The target was a DUF4375 domain-containing protein from Stenotrophomonas.

Target sequence: MQDQRYFAINALINDVYRGGLDAYFQNSAGGYIAEALAGLGEMQQLDVRDIVLAAQQLLFGNEAMEDHHAQRRLQIYRADGYLDDEVETALDALDGRFYALVDDGQLEELLKAYAERHRLYAAF

Starting minibinder sequence: MRRRRRSRKSEERERLYNAIYNFLFGWLKKNGDPEKKREIHKLYIKLTFGDIDLEEFLREAKKL

Backbone model:
């Protein structure tokens, strides 16, 4: 359980740093959002969790997220493959907040402490 | 897709992204064994700590 949460949060950070919040939701990592949100809640990283939830609401609105990443791409992007301009602007703001919170809050270091606390791995 | 470029990529993140997600998501989709899943998550955590490198991660994961 905690190993899945560790993996899910790392995958979230890597995808958002690589391509922004929409990249996360349209890639395989987005399928682990339940584990990522649960782990962020457990770690008291509520501001980061709320950014992910805000992005989910922005991208999907009243639609349930499809399980498969290829179907999520169809929910997110216009037929030309791009986001709506207003959605992109709002996502740029959420991305910036995500980067600042992860950097300033040292989330990656907190993840390592979480792994140690739960004995998810032992050093060689 | 974004019309405006925005990325906080680094070489380290890109290397981890390519190797981990190209391999690990495929592995997790094919393998339902709870014990093997725990083992590959341990390897992933060791990789993120820097205790093993990517080559060693892939070599050990392929043994599972």
């Amino acid at each position: 359980m905690q190993d899945q949460r560790y993996f899910a949060i790392n995958a979230l950070i890597n995808d958002v740093y690589r391509g922004g919040l929409d990249a996360y939701f349209q890639n395989s990592a987005g399928g682990y959002i339940a584990e990522a949100l649960a782990g962020l809640g457990e770690m008291q990283q509520l501001d980061v969790r709320d950014i992910v939830l805000a992005a989910q609401q922005l991208l999907f609105g009243n639609e349930a997220m499809e399980d498969h990443h290829a179907q999520r791409r169809l929910q997110i992007y216009r037929a030309d493959g791009y986001l709506d301009d207003e959605v992109e602007t709002a996502l740029d703001a959420l991305d910036g907040r995500f980067y600042a919170l992860v950097d300033d809050g040292q989330l990656e270091e907190l993840l390592k402490a979480y792994a140690e606390r739960h004995r998810l791995y032992a050093a060689f | 897709m974004r019309r405006r470029r925005r990325s906080r990529k680094s070489e380290e993140r890109e290397r981890l992204y390519n190797a981990i997600y190209n391999f690990l998501f495929g592995w997790l989709k094919k393998n339902g064994d709870p014990e093997k899943k725990r083992e590959i998550h341990k390897l992933y955590i060791k990789l993120t700590f820097g205790d093993i490198d990517l080559e060693e991660f892939l070599r050990e994961a392929k043994k599972l």

All structures and effects on binding described here were computed predictions, not measurements.

The first design combined R3F and I45A, and the prediction for binding was strongly unfavorable. In the starting binder, which served as the baseline, Arg3 formed salt bridges with target Asp80 and Asp85, while Ile45, in the second helix, rested against target Tyr6, Leu120 and Tyr121. The swaps removed a charge and much of a hydrophobic side chain, but the variant could not be placed reliably, and their effects could not be separated.

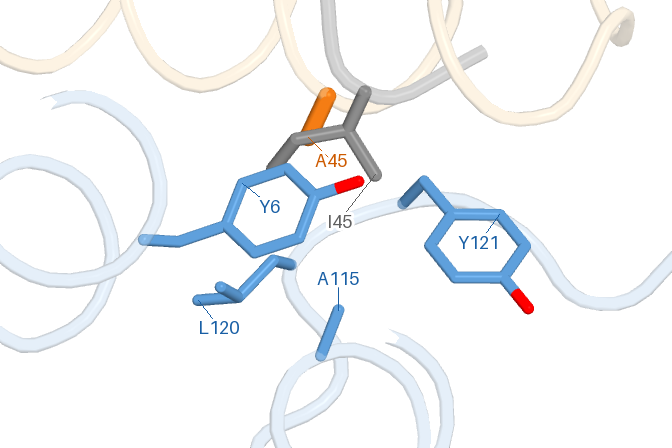
I45A beside target Tyr6, Leu120 and Tyr121, with the old side chain in gray, the new one in orange and target residues in blue. The close-ups each come from a single predicted structure, whose polar contacts are dashed; the text counts only contacts that most of the models share.

Swapping in Y44I and F49V was predicted to leave a far weaker binder. In the baseline's second helix, Tyr44 lay against target Tyr6, Phe7 and Asn10, and Phe49 against target Lys112, Ala115, Glu116 and Tyr121. No dependable binding mode emerged, perhaps because two broad rings had given way to smaller, branched side chains.

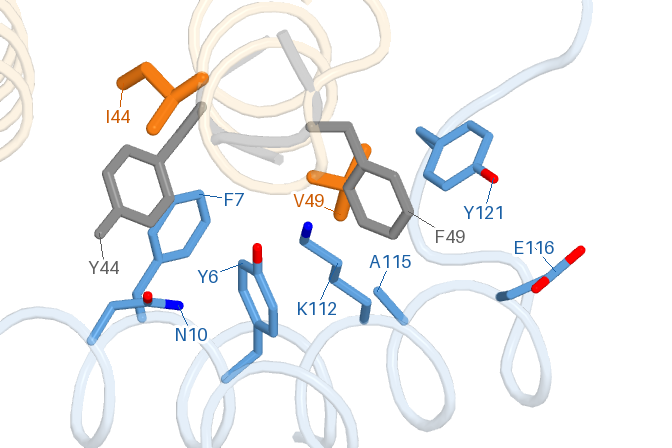
Y44I and F49V with target Tyr6, Phe7, Asn10, Lys112 and Tyr121.

When I45A alone was compared with the baseline, the computed outcome was strongly negative for binding. Alanine still reached target Tyr6 and Leu120 but lost Tyr121, and binder Asp51 lost its hydrogen bond to that same tyrosine. A methyl group was apparently too small for this hydrophobic site, which could by itself have accounted for the first result.

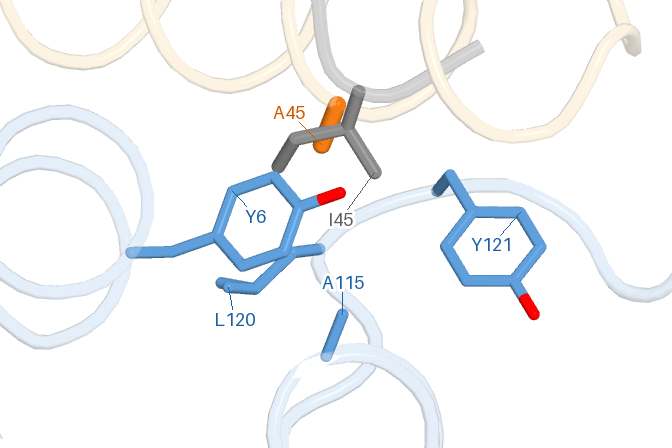
I45A with target Tyr6, Ala115, Leu120 and Tyr121.

The variant carrying E14N and H41L probably bound the target better, according to the prediction. In the binder's first helix, Asn14 gave up the salt bridge from Glu14 to target Arg18, although binder Asn18 gained a hydrogen bond to that arginine. In the second helix, Leu41 kept the histidine's contacts with target Asp3 and Phe7 and added Gln4. Leucine plausibly suited the nonpolar ring of Phe7, but neither swap was tested alone. Both were carried forward into the new baseline.

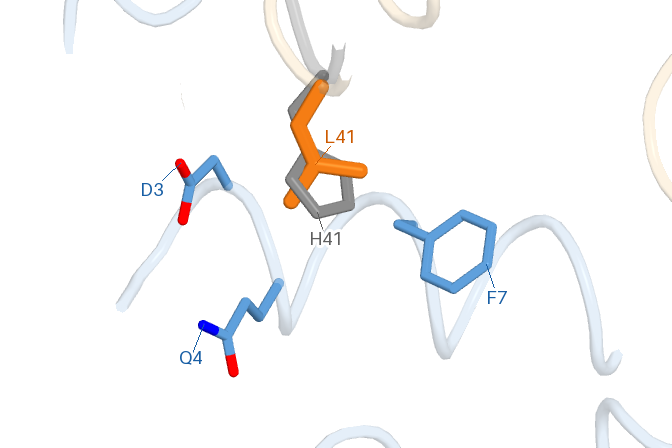
H41L with target Asp3, Gln4 and Phe7.

With K29R in place, the binder appeared to match the baseline in predicted affinity. Lys29, in the first helix, had only grazed target His68, and the arginine only grazed target Ser28. Exchanging one long, positive side chain for another seemed to matter little at this edge, and lysine was retained.

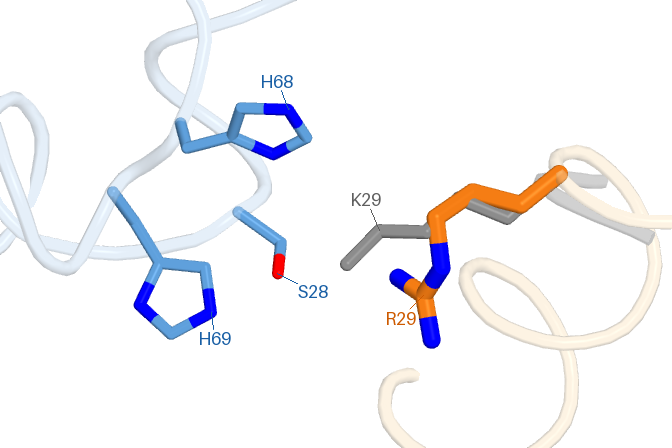
K29R near target Ser28, His68 and His69.

Incorporating K29I and F49V was expected to reduce affinity. Binder Ile29 made no lasting contact, while Val49 held on to target Tyr6, Lys112 and Tyr121 but lost Ala115 and Glu116. The smaller footprint may have contributed, although the cost could not be assigned to either swap.

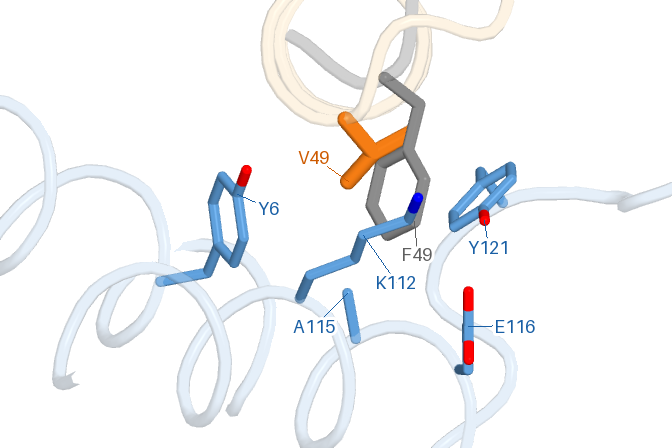
F49V with target Tyr6, Lys112, Ala115, Glu116 and Tyr121.

For Y17E together with I45D, the forecast was highly unfavorable. Binder Tyr17, in the first helix, had hydrogen-bonded to target Asp15 and Asn27 and leaned on Arg18. The swaps would have put one negative charge near Asp15 and another in the largely hydrophobic site of binder Ile45. Either could have been costly, and the modelled complex was too uncertain to distinguish them.

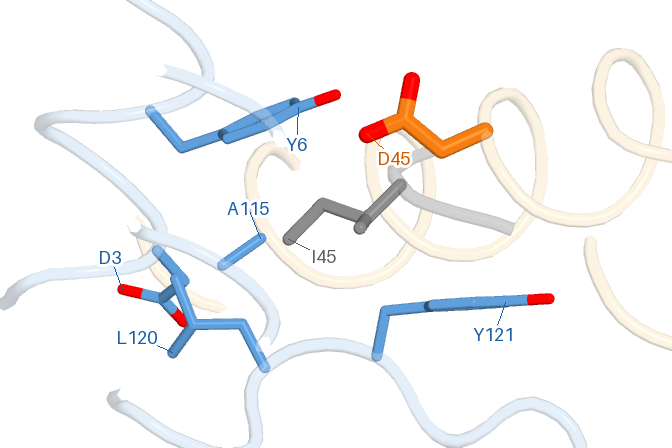
I45D with target Asp3, Tyr6, Leu120 and Tyr121, the variant being laid onto the earlier design's pose.

Swapping in S7G and R8E was predicted to give a binder about as good as the baseline. In the binder's N-terminal loop, Ser7 had only brushed the target, but Arg8 had formed a salt bridge with target Asp103, touched Tyr99 and made a backbone hydrogen bond with Tyr17. Neither replacement kept a stable contact. These interactions thus seemed dispensable, possibly because exposed salt bridges on a flexible segment contribute little. The swaps were not kept.

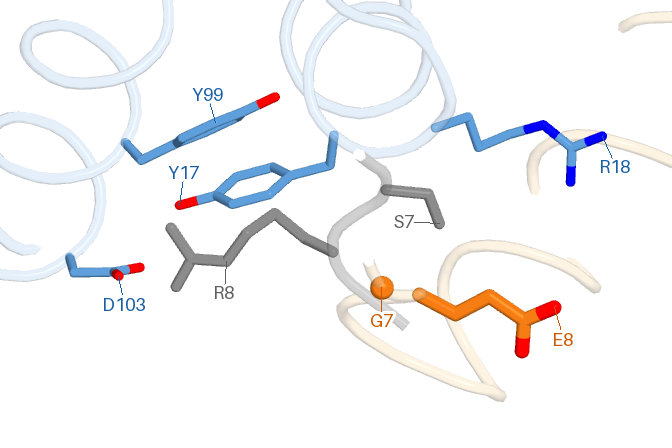
S7G and R8E with target Tyr17, Arg18, Tyr99 and Asp103.

Against the baseline, Y21L with F49N was computed to be very negative for binding. Binder Tyr21, in the first helix, had lain against target Ala11 and hydrogen-bonded to its backbone, a bond that a leucine side chain cannot make. Asparagine at binder position 49 replaced a large hydrophobic ring with a small polar group. The variant's placement was unreliable, leaving the share of each swap unknown.

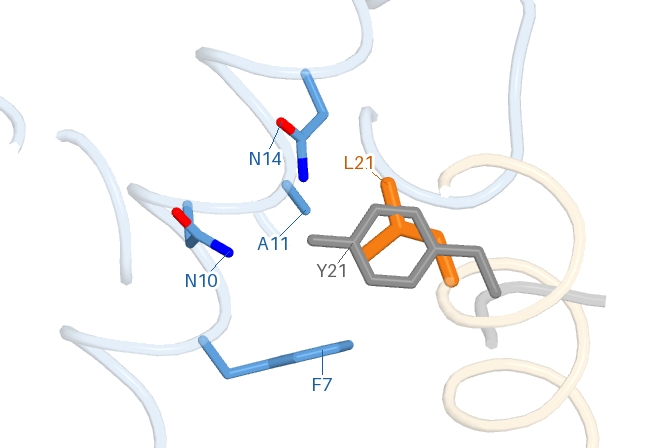
Y21L with target Phe7, Asn10, Ala11 and Asn14, the variant being laid onto the earlier design's pose.

The F25V variant probably bound about as well as the baseline, by prediction. Phe25, in the binder's first helix, had touched target Phe7, Ser28, Ala29 and Tyr32, and valine preserved all but Ala29. A smaller hydrophobic group therefore seemed sufficient here, though it offered no gain and was not adopted.

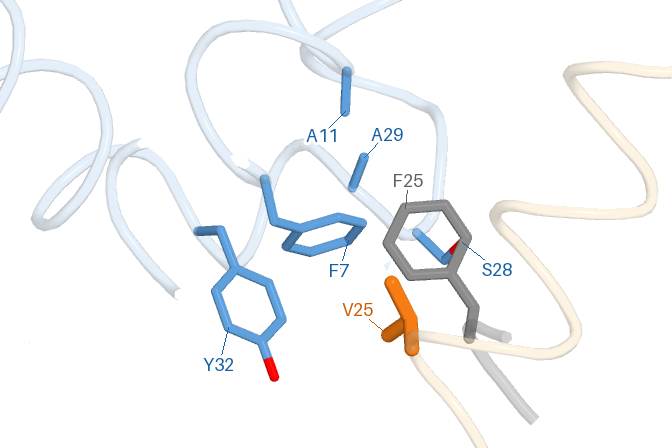
F25V with target Phe7, Ser28, Ala29 and Tyr32.

With I45Q and D51S in place, the modelled binder fell far short of the baseline. Of the isoleucine's target partners, Gln45 retained only Tyr6. Ser51, in the loop after the second helix, lost the aspartate's hydrogen bond and packing with target Tyr121, and binder Lys46 also came away from that residue. The loss of so much contact around Tyr121 offered a likely explanation, to which both swaps could have contributed.

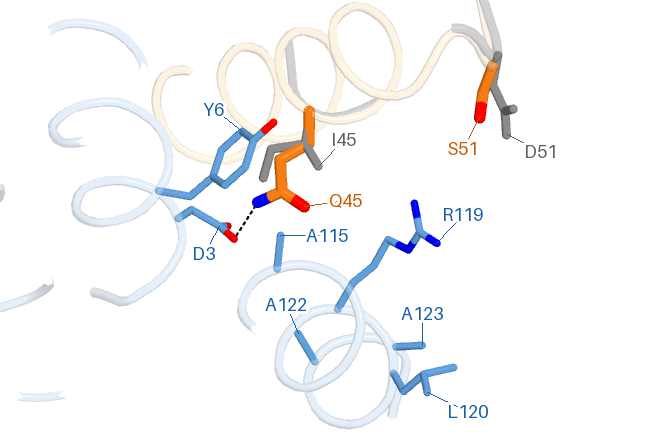
I45Q and D51S with target Asp3, Tyr6, Ala115, Arg119 and Leu120.

Incorporating N14E and Y44S was predicted to reduce affinity sharply. The first swap restored the starting binder's glutamate, and the second removed a ring that had covered target Tyr6 and Phe7 and hydrogen-bonded to Asn10. No trustworthy complex was obtained. Because the starting binder had accommodated Glu14, suspicion fell mainly on Y44S, though it was not isolated.

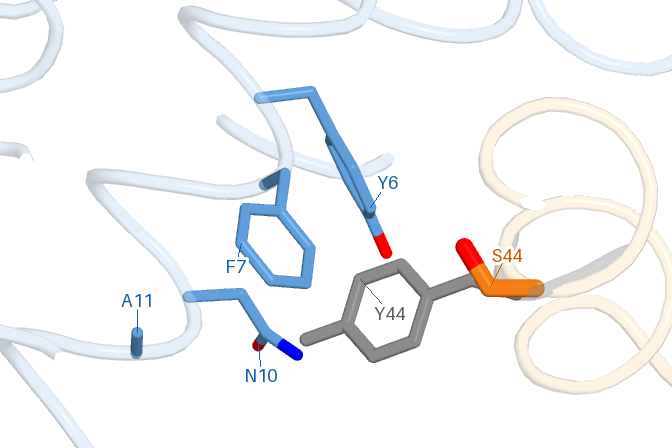
Y44S with target Tyr6, Phe7, Asn10 and Ala11.

For F49Y, the predicted effect on binding was unfavorable. The tyrosine gained hydrogen bonds to target Glu116 and the backbone of Lys112, but lost the phenylalanine's packing against target Tyr6, Ala115 and Glu116. Accommodating the hydroxyl may have shifted the ring and cost more than the new bonds returned.

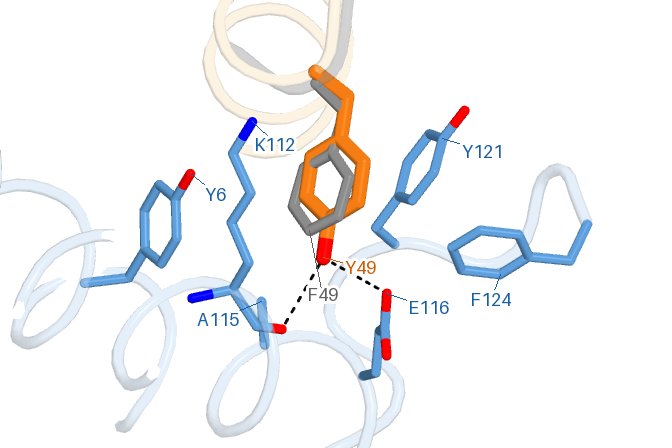
F49Y with target Tyr6, Lys112, Ala115, Glu116 and Tyr121.

Swapping in F25Q was expected to weaken the binder. Glutamine touched only target Ser28, losing Phe7, Ala29 and Tyr32. Since valine had kept both aromatic partners at no evident cost, hydrophobic character appeared to matter more than size at this position.

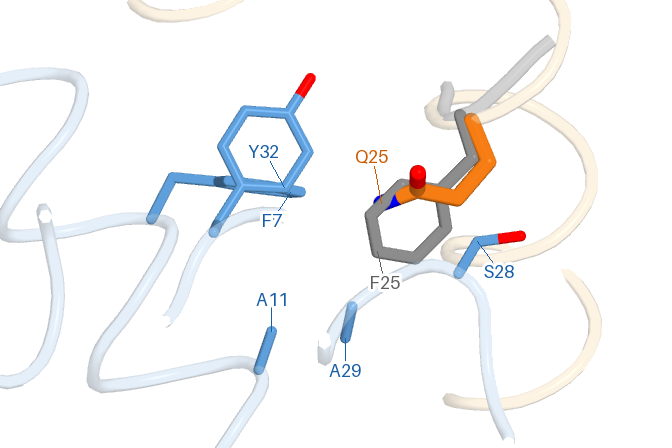
F25Q with target Phe7, Ser28, Ala29 and Tyr32.

Relative to the baseline, the computed outcome of I45H was markedly negative for binding. The variant found no convincing position on the target, so its contacts could not be read. A flat, polar imidazole presumably fitted poorly among target Tyr6, Leu120 and Tyr121. Together with the alanine result, this suggested that the site needed both bulk and nonpolar character.

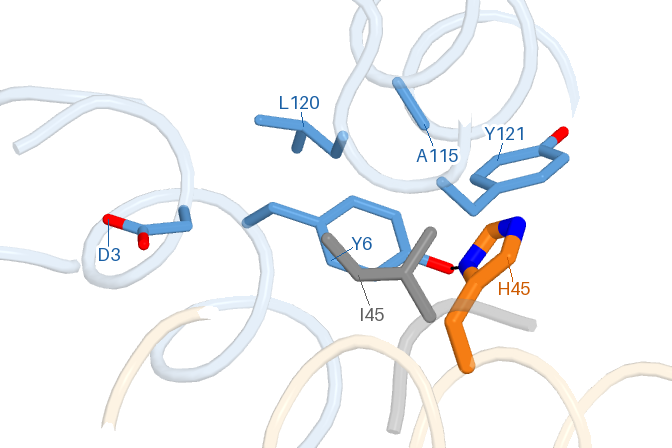
I45H with target Asp3, Tyr6, Leu120 and Tyr121.

The K9Y variant probably bound the target far better, as modelled. Lys9, in the binder's N-terminal loop, had made no persistent contact. Tyrosine lay against target Asn14, Tyr17 and Arg18 and hydrogen-bonded to Asn14, while binder Ser7 also settled against Arg18. Binder Arg13 lost its contacts with target Asn14 and Tyr17. A rigid ring bearing a hydroxyl seemed well suited to this mixed aromatic and polar surface, and may have anchored the loop. K9Y joined the baseline.

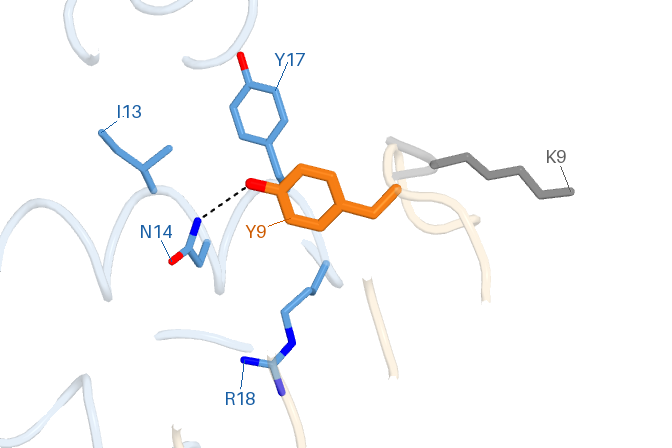
K9Y with target Ile13, Asn14, Tyr17 and Arg18.

With R4N and F49V in place, the binder appeared to equal the new baseline in computed affinity. Binder Arg4 had only skimmed target Glu88, and asparagine made no regular contact. Val49 kept only target Lys112 and Tyr121, and binder Asp51 lost its hydrogen bond to Tyr121. New contacts from binder Tyr44 and Thr48 to target Asn10, or the support of binder Tyr9, may have compensated. Valine was thus tolerable in this context, but neither swap was retained.

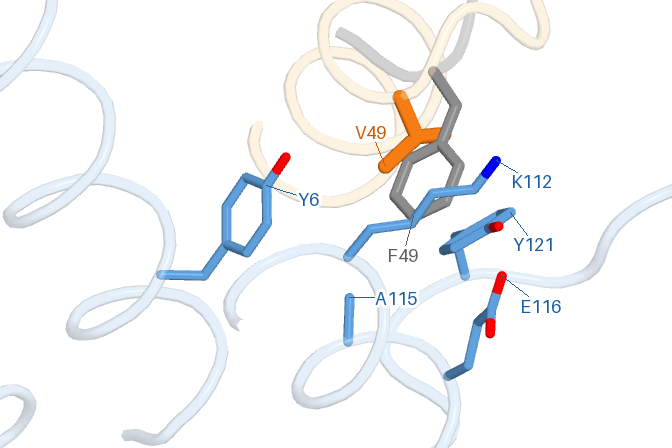
F49V with target Tyr6, Lys112, Ala115, Glu116 and Tyr121.

Incorporating R4P and N14A was predicted to lower affinity. Binder Pro4 stayed clear of the target, and Ala14, like the asparagine before it, had only marginal contact with target Arg18, so direct contacts explained little. Nearby, binder Arg2 lost its salt bridge with target Asp22, and Met1 its packing against target Tyr82. Proline may have redirected the loop, but an effect of N14A could not be excluded.

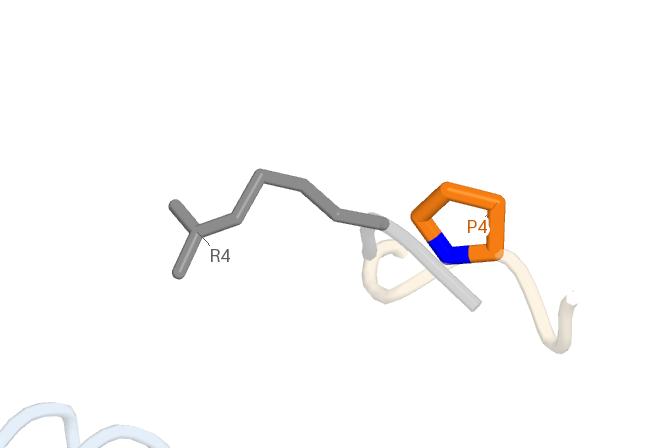
R4P, with the old binder laid onto the new pose and no target residue close enough to be drawn.

The best design overall carried K9Y, E14N and H41L. It had a confidently modelled interface and was predicted to bind far better than the starting binder.

Final sequence: MRRRRRSRYSEERNRLYNAIYNFLFGWLKKNGDPEKKREILKLYIKLTFGDIDLEEFLREAKKL

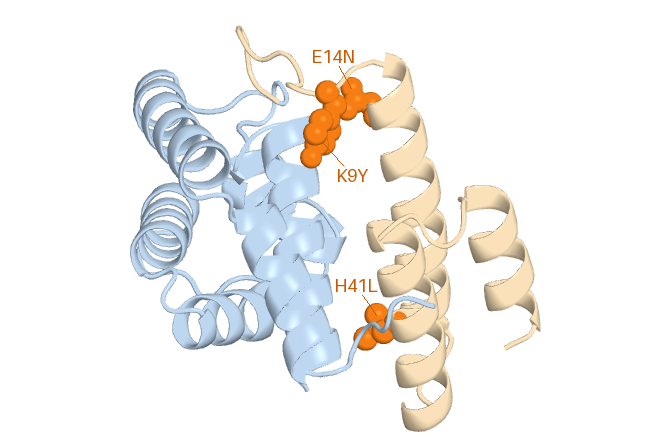
The whole final complex, with the target in pale blue, the binder in pale orange and the side chains that differ from the start as orange spheres.

Taken together, the predictions favored a binder that covered the target's aromatic residues with well-fitted, largely hydrophobic side chains. The clearest requirements were isoleucine at binder position 45, against target Tyr6, Leu120 and Tyr121, and tyrosine at position 9, against target Asn14, Tyr17 and Arg18. Binder position 25 needed a hydrophobic group beside target Phe7 and Tyr32, whether phenylalanine or valine. Phenylalanine was the safest choice at position 49, with valine tolerated in only one combination. Leu41 and Asn14 in the binder were favored as a pair, and its Tyr17, Tyr21, Tyr44 and Asp51 seemed worth keeping, although each was changed only alongside another swap. The binder's Ser7 and Arg8 appeared replaceable, and position 29 accepted either lysine or arginine. The changes to avoid were a small or polar residue at position 45 and added polarity at positions 25 or 49, even where it brought new hydrogen bonds.